A phenylalanine on a loop marks one edge of the binding site on the DUF2283 domain-containing protein from a Thermoprotei archaeon. Beside it, a surface rich in valine, leucine and isoleucine runs across the strands and onto a helix.

Target sequence: MRVMYDNRHDILYLIFKEDHAHDTVEVCEDVYVEFNERGEVIGIEIWRASELIIRPIVSEIAKEIQSFLVKVNKINK

Starting minibinder, 70 residues: DEEFTEFIRRALELIRDMPPAGKPSAILDFIIYVDEVSDGRMSPETGFREASELFRVIREEAERRARRRR

The binder's helix 1 lies across the target's strands, while helix 2 runs from target I57 toward that phenylalanine, F16. Every structure and binding outcome here is computed, not measured. Each variant is made from the best design so far, the parent, which changes only when a variant improves on it.

## Variant 1

The predicted consequence of D35G with R65A is no real difference in binding. Glycine in helix 2 gives up most of the aspartate's contact with target M1, and alanine in helix 3 drops a glancing contact with target E60. Neither contact seems essential, and the parent stays.

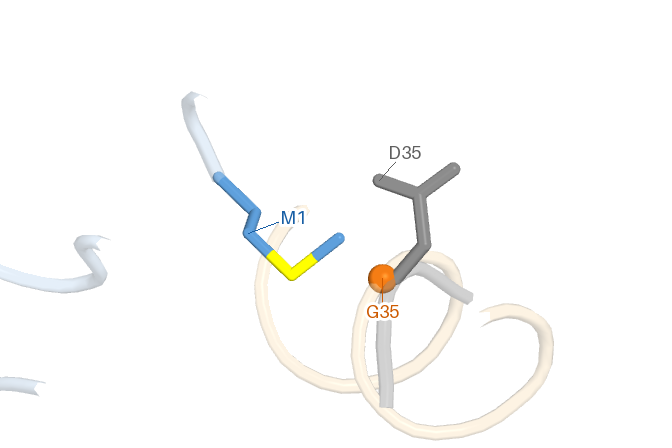
D35G beside target M1, with the old side chain gray, the new one orange and target residues blue. The close-ups each come from a single predicted structure, whose polar contacts are dashed; some don't hold up in repeat predictions, and the text doesn't count them.

## Variant 2

If L12W and S38I are introduced, binding is expected to suffer. In helix 1, L12 rests on target V27 and V31; tryptophan leaves V27 and reaches target C28, I46, L52 and I53. I38 keeps target F16 and adds V41. The binder shifts and its F4 loses target F16, so the extra bulk may spoil the overall fit.

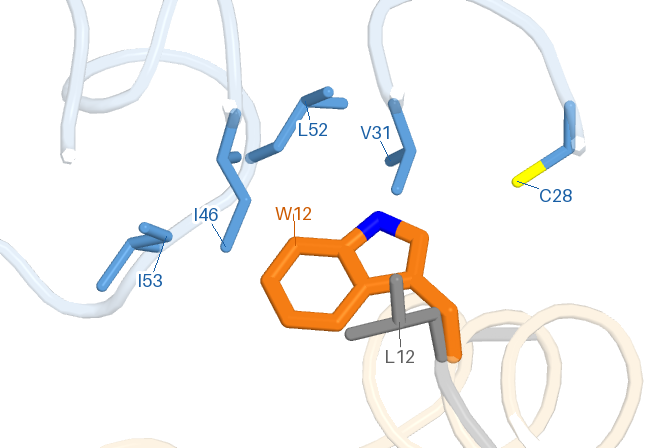
L12W among target C28, V31, I46, L52 and I53, with the old binder superposed on the new pose.

## Variant 3

The F4T, I27Y variant is modelled as a far weaker binder. In the parent, F4 covers target F16 and V41, and I27 meets target L52 and I53. The variant cannot be placed reliably, and either the lost ring or the bulky, polar-tipped tyrosine could be responsible.

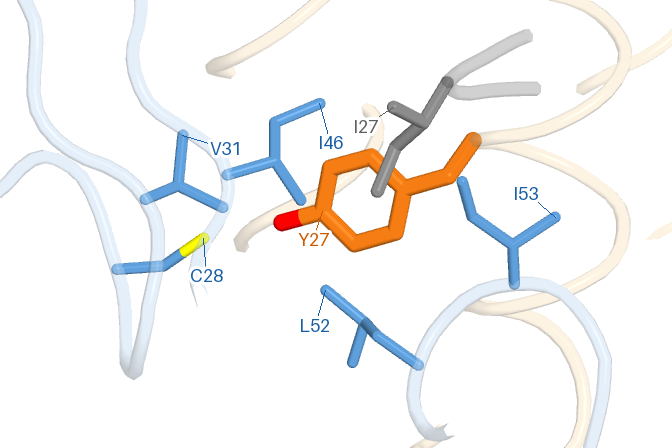
I27Y with target C28, V31, I46, L52 and I53.

## Variant 4

With D1E, I8A and R16A, the binder is predicted to engage the target far less strongly than the parent. The original residues touch target E40, the V33 and I44 pair, and C28, respectively. No dependable complex emerges, perhaps because the alanines strip too much surface from helix 1.

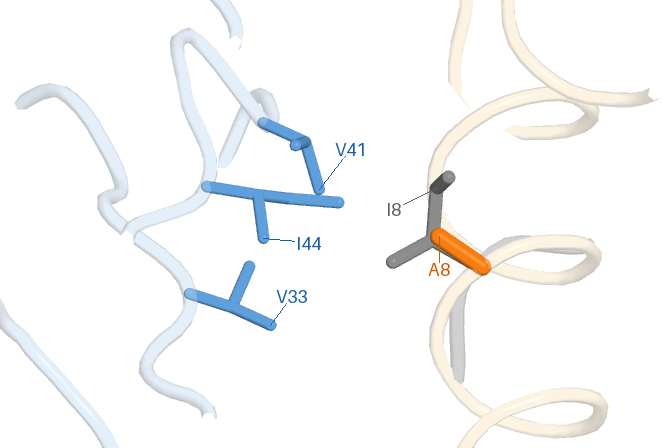
I8A near target V33, V41 and I44, with the variant superposed on the parent's pose.

## Variant 5

R9L and S25F are computed to leave the binder better able to bind. R9 has no stable partner, whereas leucine finds target F35. S25 only grazes target I57, whereas phenylalanine lies against I57 and E60. Both plausibly bury more nonpolar surface, though their shares cannot be separated. Both are carried forward.

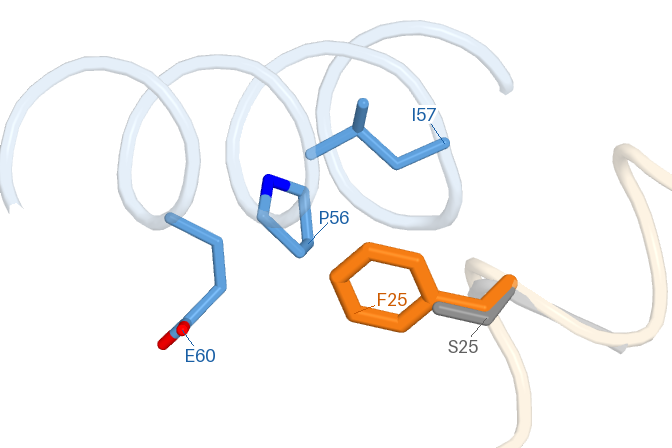
S25F beside target P56, I57 and E60.

## Variant 6

For F4L, T5L and F25N together, the predicted consequence is a large loss, and no trustworthy pose remains. The replacements remove a ring from target F16, another from target I57 and E60, and the threonine hydroxyl at a position that hydrogen-bonds to the backbone of target V41. Any of these could matter.

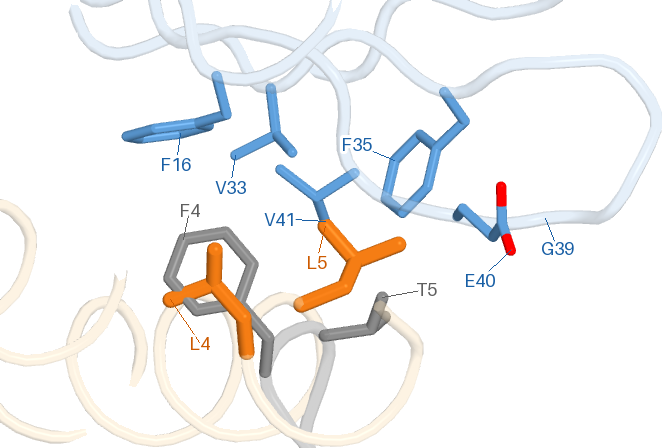
T5L and F4L, superposed on the parent's pose, with target F16, V33, F35, G39, E40 and V41.

## Variant 7

Introduce T5M and D35I, and the computed verdict is severe impairment, with no reliable placement. D35 lies against target M1, but glycine is tolerated there. Suspicion therefore leans toward methionine, whose side chain cannot donate threonine's hydrogen bond to the target V41 backbone, although isoleucine may bring its own problems.

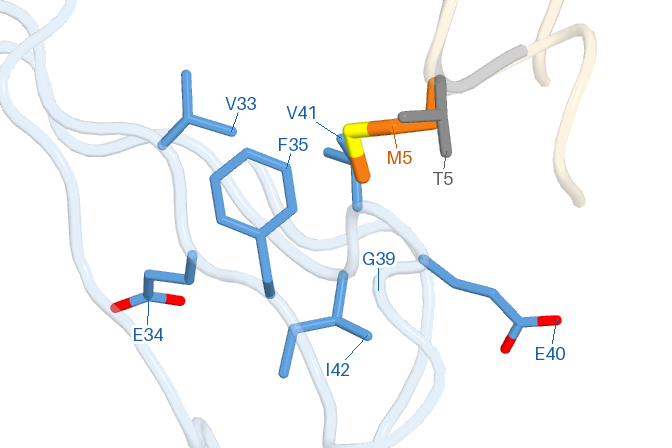
T5M, superposed on the parent's pose, with target V33, E34, F35, G39, E40, V41 and I42.

## Variant 8

Modelled with the target, the I8T, L9I, V34I variant seems no different as a binder. T8 keeps target V33 and V41 but loses I44, I9 keeps target F35 and adds V33, and I34 stays on target F16. Small gains and losses may cancel, and the parent is retained.

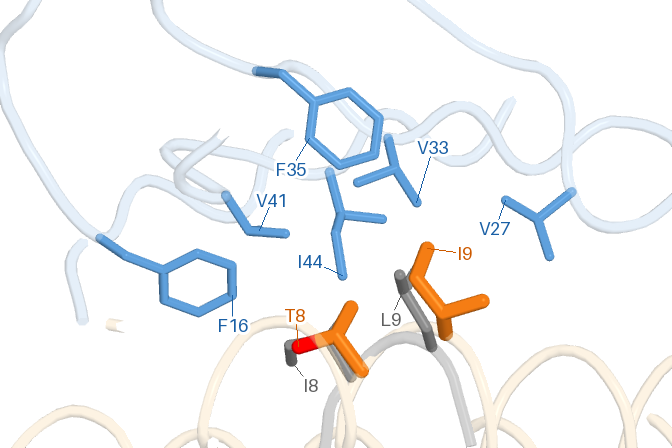
I8T and L9I with target F16, V27, V33, F35, V41 and I44.

## Variant 9

The T5N, V34A variant is predicted to engage the target more strongly than the parent. Asparagine keeps the hydrogen bond to the target V41 backbone, adds one to the G39 backbone and lies against E40. A34, though smaller, still reaches target F16. The amide's fit to this loop is an attractive explanation, but it is not tested alone. Both replacements join the parent.

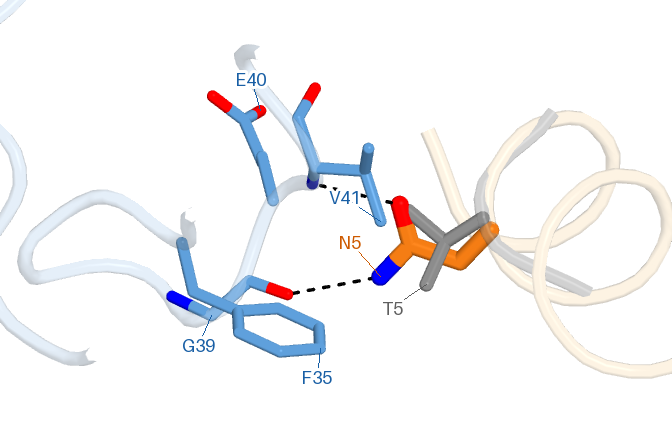
T5N beside target F35, G39, E40 and V41.

## Variant 10

P24V and I31F are expected to leave the binder far less able to bind. In helix 2, V24 keeps target P56 and I57 and trades L52 for I53. F31 spreads from target L14 to L12 and I46. These contacts do not explain the loss; the ring may crowd the strands, or proline may help set the start of the helix.

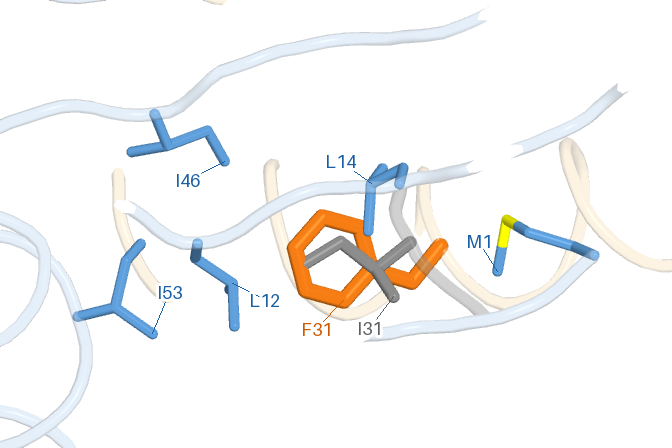
I31F among target M1, L12, L14, I46 and I53.

## Variant 11

D1S, I8V and I27L make no appreciable difference to predicted binding. S1 loses a marginal contact with target E40, V8 keeps target V41 and I44 while exchanging F16 for V33, and L27 holds target I53 but not L52. These conservative aliphatic replacements appear to preserve the hydrophobic face. None is adopted here.

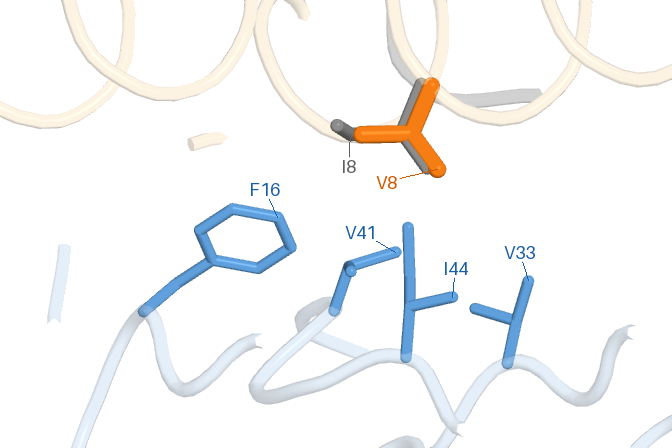
I8V with target F16, V33, V41 and I44.

## Variant 12

If F4Q and R65L are introduced, the predicted verdict is impairment. Glutamine only skims target F16, where phenylalanine covers both F16 and V41. Leucine removes the salt bridge that R65 makes with target E60 in this parent. Since R65A is tolerated earlier, the lost ring looks the likelier cause, though that earlier parent lacks the bridge.

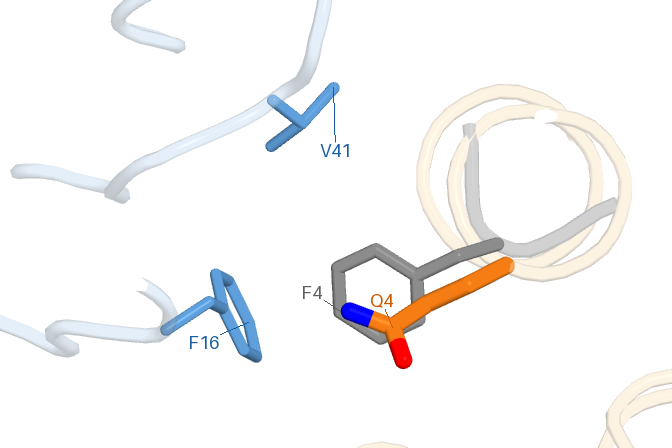
F4Q beside target F16 and V41.

## Variant 13

The F4W, E13K variant is modelled as about the parent's equal. Tryptophan covers target F16 and V41 as phenylalanine does and hydrogen-bonds to the V41 backbone, while binder N5 loses target E40. Position 13 brushes target V27 with either charge. A larger aromatic seems acceptable at position 4, but the parent stands.

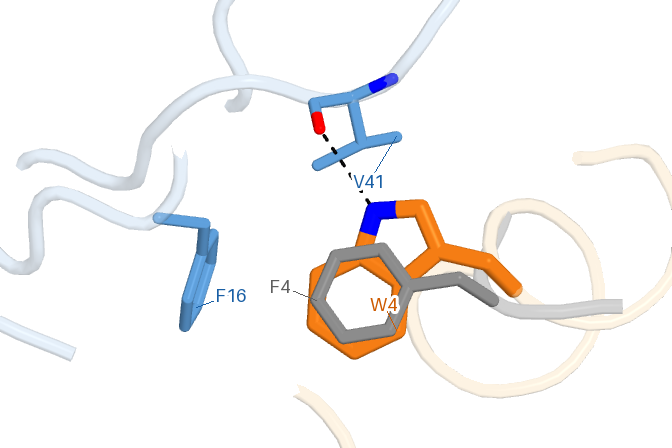
F4W beside target F16 and V41.

## Variant 14

With E13R, I27L and A51L, the binder is computed to engage the target more strongly than the parent. The contacts hardly explain why: R13 still only brushes target V27, L27 meets target L52 and I53 as isoleucine does, and position 51 in helix 3 has no lasting target contact. Binder I31 regains target I46, perhaps through subtle repacking. All three replacements are kept.

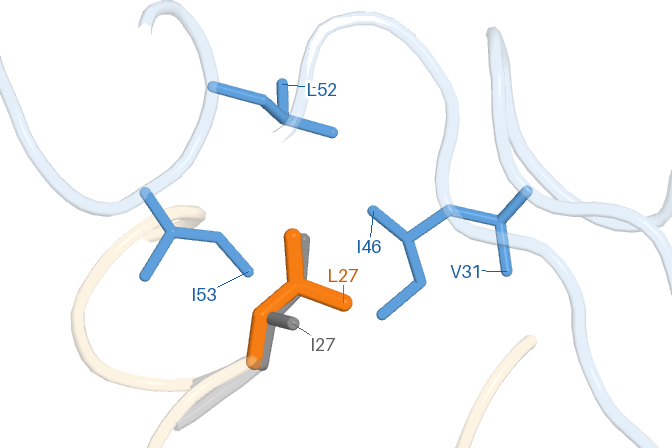
I27L among target V31, I46, L52 and I53.

## Variant 15

E50Q and R65K are expected to leave the binder about as able to bind as before. Position 50 has no stable target partner either way, and lysine reduces the salt bridge with target E60 to a passing contact. That bridge therefore seems dispensable. The parent is unchanged.

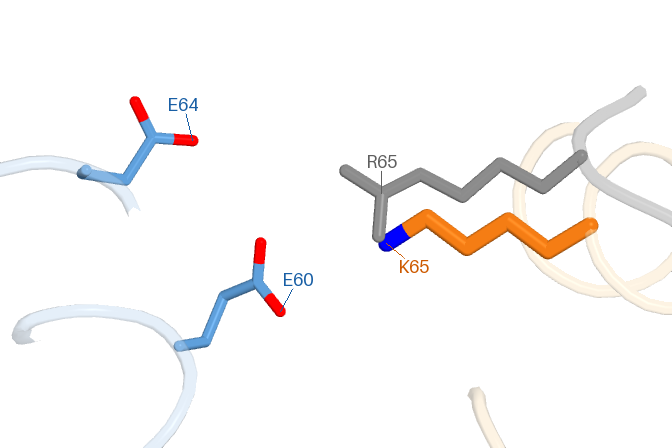
R65K near target E60 and E64.

## Variant 16

The modelled consequence of F4I with I31L is a large loss. I4 lets go of target F16 and V41, and L31 keeps target L14 but loses I46. Along helix 1, binder I8 and L12 lose target V33 and V31, respectively. Both new residues are hydrophobic, so shape presumably matters too.

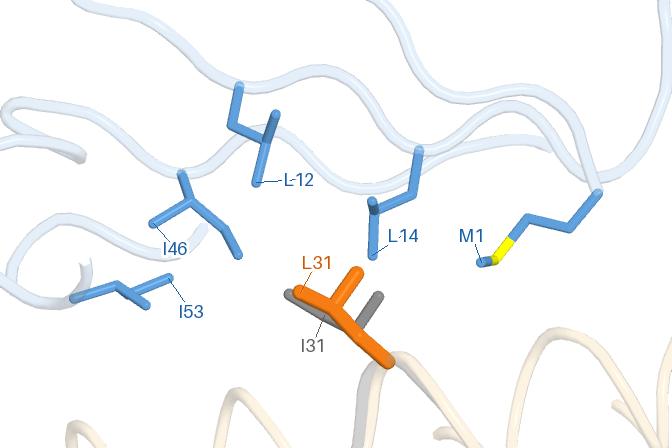
I31L among target M1, L12, L14, I46 and I53.

## Variant 17

Introduce D1T and N5Q, and binding is predicted to suffer badly. T1 loses only a faint contact with target E40. Glutamine keeps target E40 and the hydrogen bond to V41 but misses the G39 backbone, while binder F4 loses target V41 and I8 loses target V33. Since position 1 tolerates serine, the likelier cause is the extra methylene nudging helix 1 out of place.

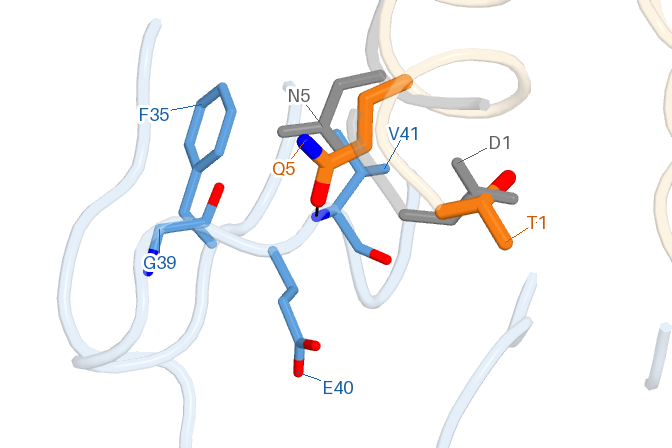
N5Q and D1T with target F35, G39, E40 and V41.

## What this target wants

The best design is variant 14, which carries T5N, R9L, E13R, S25F, I27L, V34A and A51L. It is predicted to bind far better than the starting design, with a confidently modelled interface.

Final sequence: DEEFNEFILRALRLIRDMPPAGKPFALLDFIIYADEVSDGRMSPETGFRELSELFRVIREEAERRARRRR

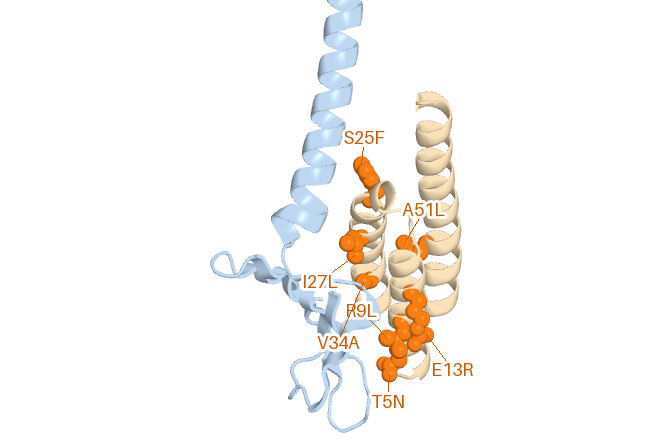
The whole final complex, with the target pale blue, the binder pale orange and side chains that differ from the start as orange spheres.

The predictions favor a hydrophobic face on two helices with a precise polar anchor, although replacements always come in groups, so each preference is an inference. On binder helix 1, they favor an aromatic at position 4 against target F16 and V41, and asparagine at 5 for the backbone of target G39 and V41. Medium aliphatic residues at 8, 9 and 12 cover the target's strands, with valine or threonine also tolerated at 8.

On helix 2, they favor proline at 24, phenylalanine at 25 and leucines at 27 and 28 along the target's helical surface from L52 to E60, with isoleucine at 31 over target L14 and I46. Alanine suffices at binder position 34, and the salt bridge from 65 appears optional.

The replacements to avoid are those that accompany predicted losses, chiefly a nonaromatic residue at 4, leucine, methionine or glutamine at 5, alanine at 8, aromatic bulk at 12, 27 or 31, and even leucine at 31.